The starting design is a 63-residue helical minibinder that lays its first helix across a phosphodiesterase from Actinomycetaceae, with its second helix adding support at one side. The target sequence may represent a single domain of the enzyme.

Target sequence: MNTWDRINRTGFFPQLVTASLKRALGGQTPRATLCQVDAAFDQGSVFRHLSLATLTDSVLIHMHVDELEDGGASVGTGIFPLSRLGTVSSIEVYREAMTSMFPAELTISVDLGAMRRSEVEPAQCGDPSCTAEHGYTVASFPDDLNFRISVDADGVDAMTEARQFVDLLSSATRDHH

Starting binder sequence: SREERRAWLRAQLKRLEQEIKTLIRRIFHLRNYGDDEEEIERLEKQLDKAIEEYKRVAKELEQ

The two are predicted to dock like this:
């Protein structure tokens, strides 16, 4: 399944994600994409978010797309040259290790260095009588890429593709050493 | 007791959070690797119910 079909099938702001990834690609061709949707919980509300990693011949692109109140969304994008990536690591967990060579769980981690990830949240003024809309604030965090794939939750096909992504990323990192 | 009720509510929130995350991942899987629109619709309705219950329990816990 190609990168664009995967984004379209997420059902999570697919036009916005597609347009944002095309801008980040700058005309390069995506070689592989991992994409996950999950939930965050804050003050009795549920917000969904998408994490996306796309590998090209020269960069790893990491995007976060966060659902905001009132149908809004924020898009954070990082473009990381393959020659400057930190450690690419994976942890595979095997449920029946004596009899199975296929993992039940995979965690992918990429050290993106001292680069920072930004998150958007509504600004607040601290005046409880204030009804003015104050826009949004941006919080910045150390950036790393983390994907967790579980056969029970995500299926065998998702695990197979995630392992292939690790293989491609690892190979690409070695080529740019 | 009030303390026992609050502990039960916190346990329900944790259960609902896990259920919501599981449903979101399963819907995402079916959209990427399946074509069963009826099952997707069923799971989306189940997700809506779980979110509504999460909000209701969270509101009660704040009282």
């Amino acid at each position: 399944m190609n990168t664009w079909d995967r984004i379209n099938r997420t059902g999570f702001f697919p036009q916005l994600v597609t347009a944002s990834l095309k801008r980040a690609l700058g005309g390069q061709t995506p070689r592989a994409t991992l994409c996950q949707v999950d939930a965050a919980f804050d003050q009795g509300s549920v917000f969904r978010h998408l994490s996306l990693a796309t590998l090209t011949d020269s960069v790893l692109i990491h995007m976060h797309v966060d659902e905001l109140e009132d149908g809004g969304a924020s898009v954070g994008t990082g473009i990381f040259p393959l020659s400057r990536l930190g450690t690419v690591s994976s942890i595979e967990v095997y449920r029946e290790a004596m009899t199975s060579m296929f993992p039940a769980e995979l965690t992918i981690s990429v050290d993106l260095g001292a680069m920072r990830r930004s998150e958007v949240e509504p600004a607040q003024c601290g005046d409880p009588s204030c009804t003015a809309e104050h826009g949004y604030t941006v919080a910045s965090f150390p950036d790393d890429l983390n994907f967790r794939i579980s056969v029970d939750a995500d299926g065998v096909d998702a695990m197979t593709e995630a392992r292939q992504f690790v293989d491609l990323l690892s190979s690409a990192t070695r080529d740019h050493h | 007791s009030r303390e026992e009720r609050r502990a039960w509510l916190r346990a329900q929130l944790k259960r609902l959070e896990q259920e919501i995350k599981t449903l979101i991942r399963r819907i995402f899987h079916l959209r990427n690797y399946g074509d069963d629109e009826e099952e997707i619709e069923r799971l989306e309705k189940q997700l809506d119910k779980a979110i509504e219950e999460y909000k209701r329990v969270a509101k009660e816990l704040e009282q």

All structures and effects on binding described here are computed, not measured.

Binder Ile24 and Phe28 rest on the target strand running from Cys35 to Ala39. Binder Glu17, Ile20, Ile51 and Tyr54 cover a hydrophobic patch formed by target Phe41 and Val46. Binder Lys21 and Arg25 form salt bridges with target Asp38 and Asp154, respectively, while binder His29 and Arg31 hydrogen-bond to the target backbone. At the end of the first helix, binder Tyr33 reaches the target helices bearing Arg6 and Glu161. Each trial applies substitutions to the current lead, initially this design, and is compared with it.

Trial 1 puts histidine in place of Ile24 and glutamine in place of Lys55, and is predicted to impair binding severely. In the current lead, Ile24 lies against target Val37, Asp38, Ala39 and Arg48, whereas Lys55 only grazes target Gly44. The variant cannot be placed reliably on the target, so its contacts are unknown. A polar ring at a central aliphatic position is the likelier cause, although the two substitutions are not separated.

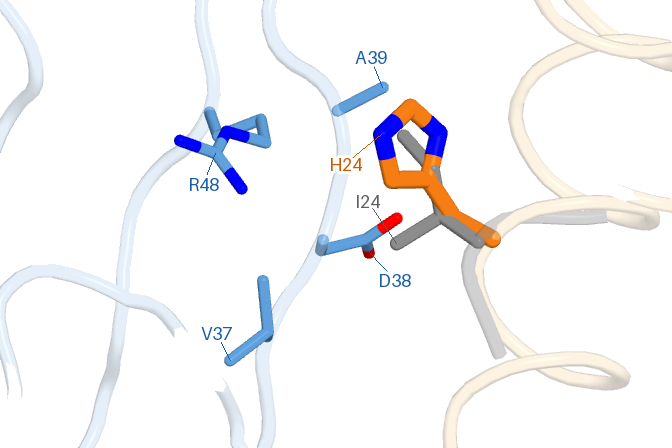
Histidine (orange) in place of binder Ile24 (gray), with target Val37, Asp38, Ala39 and Arg48 (blue). Throughout, dashed lines are the polar contacts of just the one model drawn; the description keeps to bonds found in a majority of the models.

In trial 2, leucine in place of Lys21 with aspartate in place of Asn32 underperforms in silico. Leu21 touches target Ala39 and Phe41 but cannot keep the salt bridge to target Asp38, which pairs with binder Arg25 instead. Asp32 gains a salt bridge to target Arg6 and a backbone hydrogen bond to target Arg9. Losing the charge at position 21 may outweigh these gains.

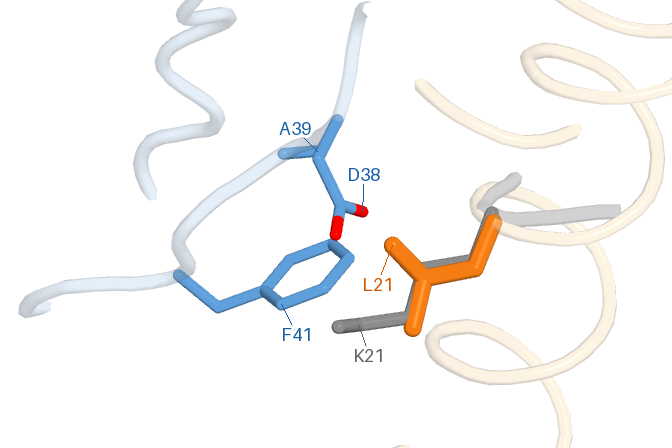
Leucine in place of binder Lys21, beside target Asp38, Ala39 and Phe41.

Trial 3, with alanine in place of Ile20, is expected to reduce affinity. Isoleucine spans target Phe41 and Val46, while alanine reaches only Phe41. A methyl group appears too small to cover this hydrophobic patch.

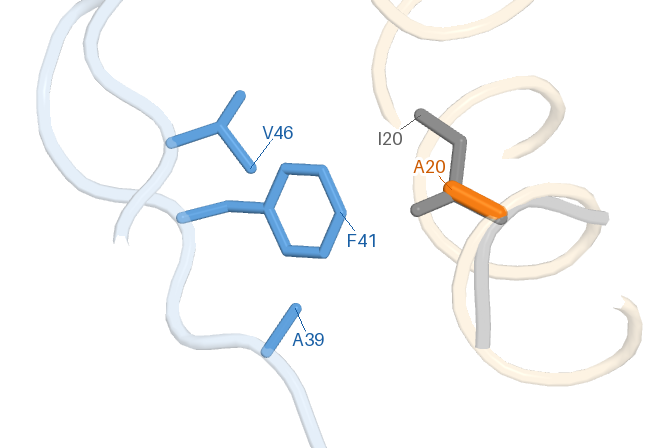
Alanine in place of binder Ile20, with target Ala39, Phe41 and Val46.

Trial 4 combines lysine in place of Arg25 with phenylalanine in place of Tyr33, and predicted binding is essentially unchanged. Lys25 keeps the salt bridge to target Asp154 but loses the hydrogen bond to the backbone of target Arg148. Phe33 stays against target Asp157 and Ala158 but lacks the hydroxyl that bonds to target Arg6 and Glu161. Binder Asn32 picks up a hydrogen bond to that arginine, which may partly compensate. Neither substitution is kept.

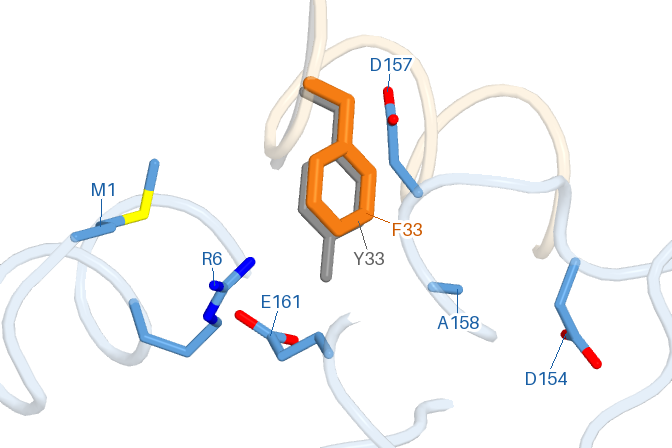
Phenylalanine in place of binder Tyr33, among target Arg6, Asp157, Ala158 and Glu161.

With arginine in place of Tyr33, trial 5 performs on a par with the current lead in silico. Arg33 gives up the tyrosine's hydrogen bonds and packing and merely brushes target Arg9, while binder Asn32 gains contact with target Met1. The tyrosine stays, but it seems to contribute less than its contacts suggest.

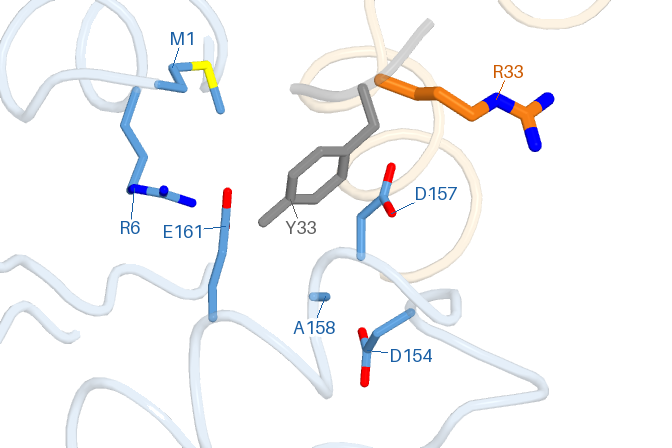
Arginine in place of binder Tyr33, with target Met1, Arg6, Asp157, Ala158 and Glu161.

Trial 6 introduces asparagine in place of Arg26, with no appreciable effect on expected affinity. Both side chains lie at the rim of the interface, scarcely reaching target Ala153, which probably explains the tolerance. A new hydrogen bond between binder Asn32 and target Arg6 brings no evident benefit, and the current lead stands.

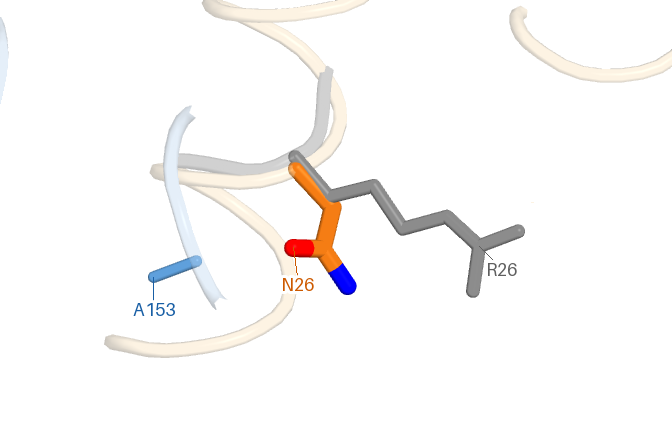
Asparagine in place of binder Arg26, near target Ala153.

In trial 7, glutamate in place of Arg25 and isoleucine in place of Tyr33 are together predicted to destabilize the complex. Glu25 still touches target Ala153 but sets a negative charge beside target Asp154, formerly a salt-bridge partner. Ile33 loses the tyrosine's contacts. Because a similar loss at position 33 is tolerated in trial 5, charge repulsion is the more plausible cause.

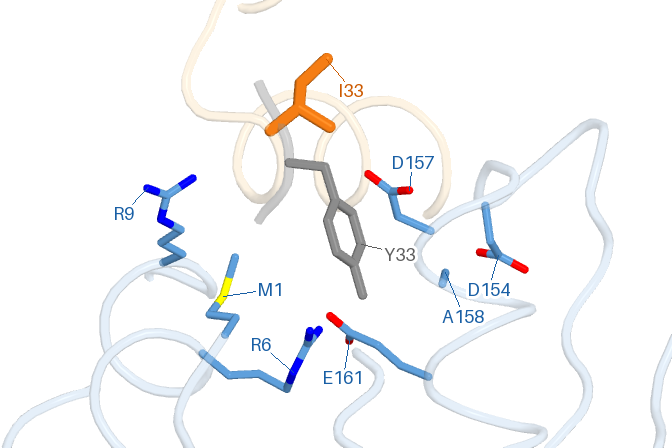
Isoleucine in place of binder Tyr33, with target Arg6, Arg9, Asp157, Ala158 and Glu161.

Trial 8 has leucine in place of Asn32 and is predicted to improve binding. Near the end of the first helix, asparagine only skims target Met1, Arg6 and Arg9. Leucine settles against all of them and adds a backbone hydrogen bond with Arg9. Methionine and the aliphatic stems of arginines offer a nonpolar surface, which probably suits leucine better than a small amide. This variant becomes the current lead.

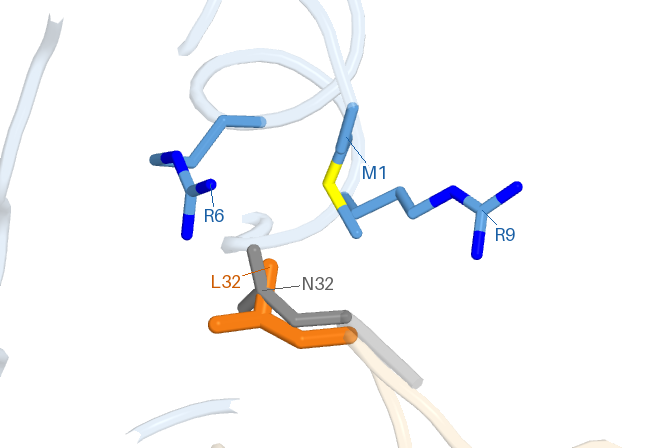
Leucine in place of binder Asn32, with target Met1, Arg6 and Arg9.

Proline in place of Leu32, in trial 9, is expected to reduce affinity. Pro32 retains contact only with target Met1, and binder Tyr33 loses its hydrogen bond to target Arg6. Proline has less reach than leucine and no backbone amide hydrogen, so it may both uncover the patch and distort the end of the helix.

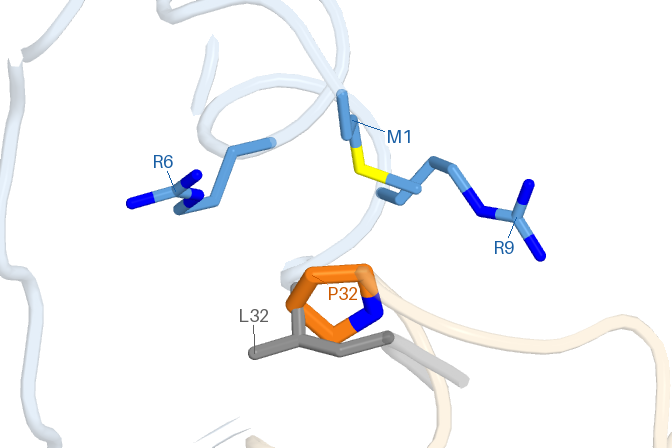
Proline in place of binder Leu32, with target Met1, Arg6 and Arg9.

Trial 10 puts tyrosine in place of Lys55 and arginine in place of Glu62, leaving the predicted stability of the complex about the same. From the second helix, Tyr55 extends over target Gly44, Ser45 and Val46 and hydrogen-bonds to the valine's backbone, while Arg62 stays peripheral. However, binder Ile51 loses contact with target Val46, as does binder Leu32 with target Arg9. Gains and losses may cancel, and the pair is not carried forward.

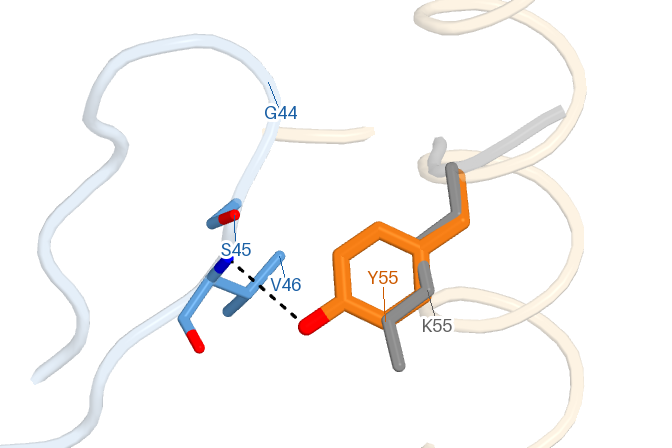
Tyrosine in place of binder Lys55, beside target Gly44, Ser45 and Val46.

In trial 11, lysine in place of Arg25 with asparagine in place of Arg31 roughly matches the current lead in silico. Lys25 makes only marginal contacts, without arginine's links to target Arg148 and Asp154. The shorter Asn31 loses the hydrogen bond to the backbone of target Thr10. These polar links appear dispensable, perhaps because water can replace them, but neither substitution is adopted.

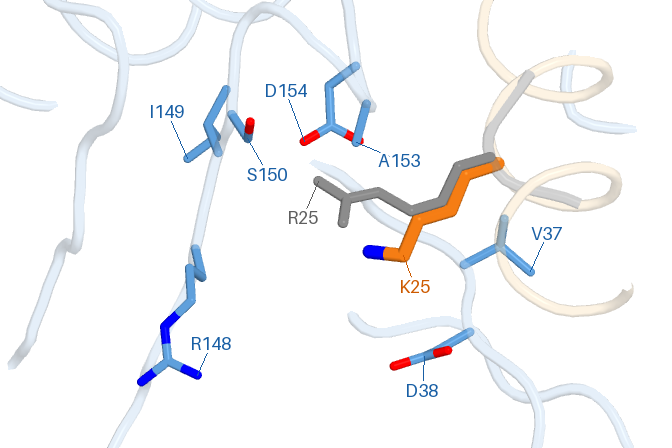
Lysine in place of binder Arg25, with target Val37, Asp38, Arg148, Ala153 and Asp154.

Trial 12 tests lysine in place of Arg25 alone, and expected affinity hardly moves. The links to target Arg148 and Asp154 again disappear, and binder Ile24 loses contact with target Asp38 and Ala39. Read with trial 7, this suggests that avoiding a negative charge at position 25 matters more than keeping a particular salt bridge. Arginine is retained.

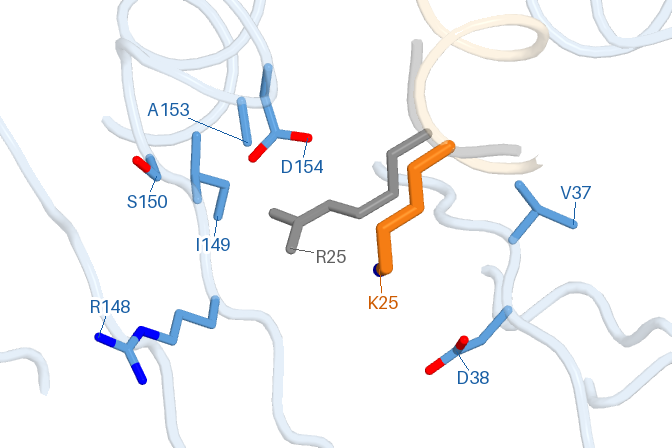
Lysine in place of binder Arg25 as a single substitution, near target Val37, Arg148 and Asp154.

Trial 13, with tryptophan in place of Arg31, is predicted to impair binding. Trp31 forfeits the hydrogen bond to the backbone of target Thr10 and makes only glancing contact with target Arg9. Asparagine loses the same bond without penalty in trial 11, so the contacts do not explain the result. The bulky indole may simply be poorly accommodated at this edge.

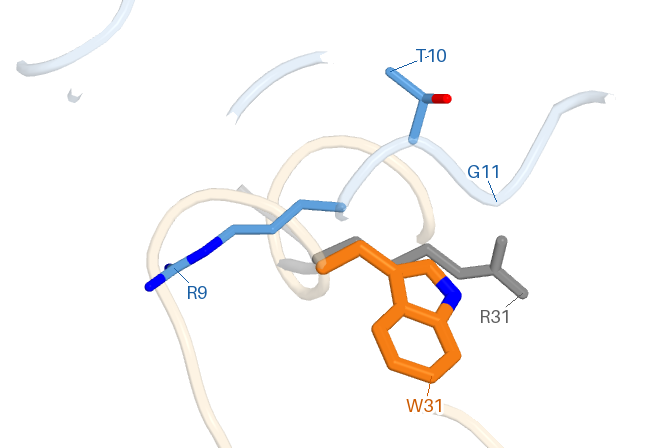
Tryptophan in place of binder Arg31, beside target Arg9, Thr10 and Gly11.

With phenylalanine in place of Lys21, trial 14 underperforms in silico. The side chain trades contact with target Phe41 for contact with target Asp38, which pairs with binder Arg25, and binder Ile24 loses part of its hold on the strand. Although Lys21 shows no salt bridge in the model of this lead, a flexible cation probably suits the acidic neighborhood better than a nonpolar ring, consistent with trial 2.

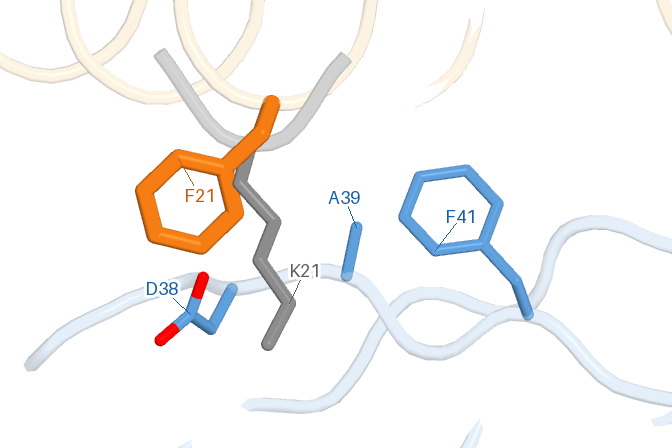
Phenylalanine in place of binder Lys21, with target Asp38, Ala39 and Phe41.

Trial 15 combines valine in place of Ile24 with leucine in place of Phe28, and is expected to enhance affinity. Both side chains become smaller but stay hydrophobic. Val24 keeps target Val37 and Asp38 while releasing Ala39, and Leu28 keeps target Thr10, Gln36 and Val37 while releasing Cys35. Binder Arg31 also loses its hydrogen bond to the target. These losses do not explain the gain, though smaller residues may let the helix seat more comfortably on the strand. Neither substitution can be credited alone, and both join Leu32 in the current lead.

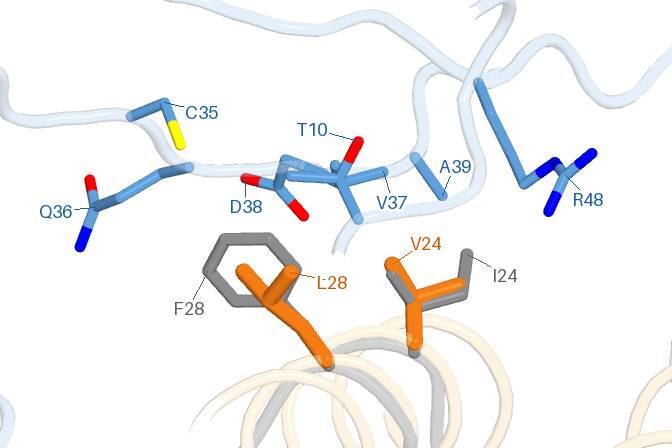
Valine in place of binder Ile24 and leucine in place of binder Phe28, with target Thr10, Cys35 to Ala39, and Arg48.

In trial 16, tyrosine in place of Lys21 and phenylalanine in place of Tyr33 are predicted to destabilize the complex. In the current lead, Lys21 forms a salt bridge with target Asp38, hydrogen-bonds to the backbone of target Ala39 and lies along target Phe41. Tyr21 keeps none of these interactions. Phe33 preserves the ring's packing and loses only the hydrogen bond to target Glu161. Given the earlier tolerance at position 33, removal of the lysine is probably responsible.

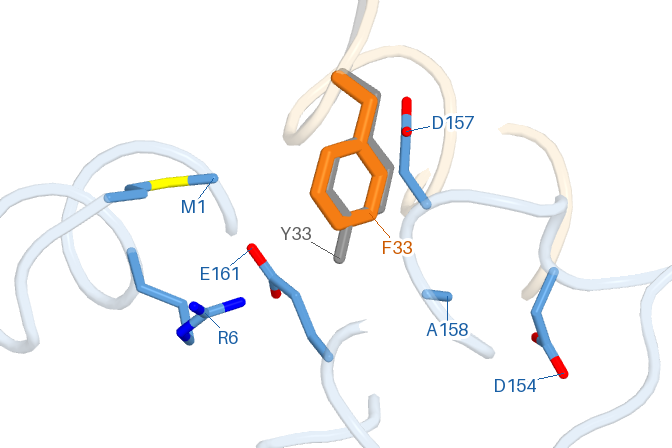
Phenylalanine in place of binder Tyr33, with target Met1, Asp157, Ala158 and Glu161.

Trial 17 puts asparagine in place of His29 and is about neutral for predicted binding. Both residues rest against target Asp154 and hydrogen-bond to its backbone, so an amide seems able to stand in for the imidazole at this loop. Histidine is retained.

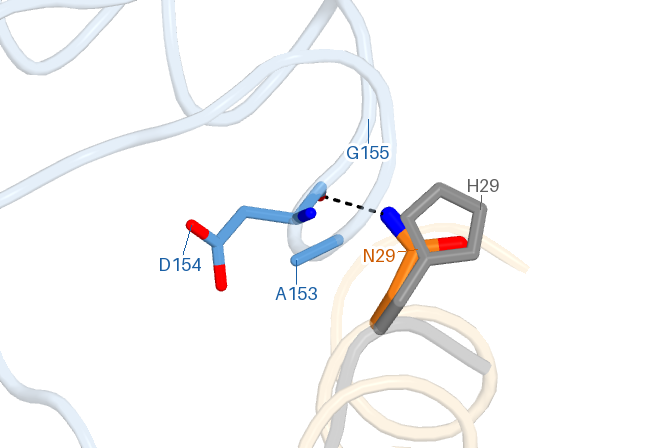
Asparagine in place of binder His29, beside target Ala153, Asp154 and Gly155.

The best design overall is that of trial 15, which carries valine in place of Ile24, leucine in place of Phe28 and leucine in place of Asn32. It far outperforms the starting design in silico, and its interface is modelled with confidence.

Final binder sequence: SREERRAWLRAQLKRLEQEIKTLVRRILHLRLYGDDEEEIERLEKQLDKAIEEYKRVAKELEQ

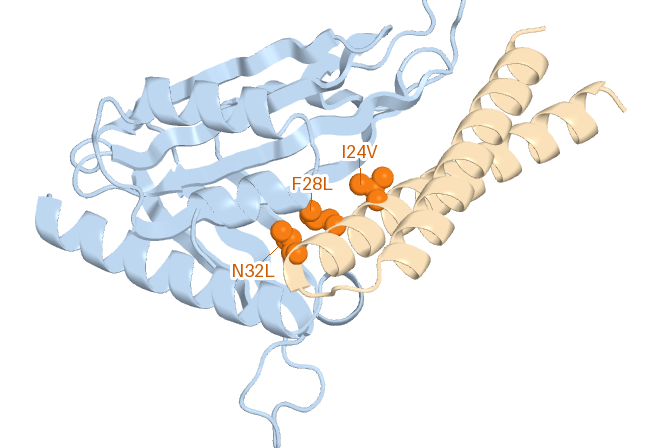
The final complex, with the target in pale blue, the binder in pale orange and the substituted binder side chains Val24, Leu28 and Leu32 as orange spheres.

Against this target, the predictions favor a stripe of aliphatic side chains along one face of the binder's first helix. Position 20 needs enough reach to span target Phe41 and Val46, as isoleucine has. Positions 24 and 28 do best as a compact valine and leucine pair over the strand around target Val37, and position 32 as leucine against target Met1 and Arg6. Beside this stripe, the models favor lysine at 21 near target Asp38, and accept arginine or lysine at 25 and histidine or asparagine at 29 near target Asp154. Binder Glu17, Ile51 and Tyr54 complete the cover of the hydrophobic patch but are untested, while positions 26, 33, 55 and 62 appear more permissive.

The predictions disfavor alanine at 20, leucine or an aromatic ring at 21, tryptophan at 31 and proline at 32. Histidine at 24 and glutamate at 25 also look best avoided, although the evidence for these, as for leucine and tyrosine at 21, comes only from paired substitutions.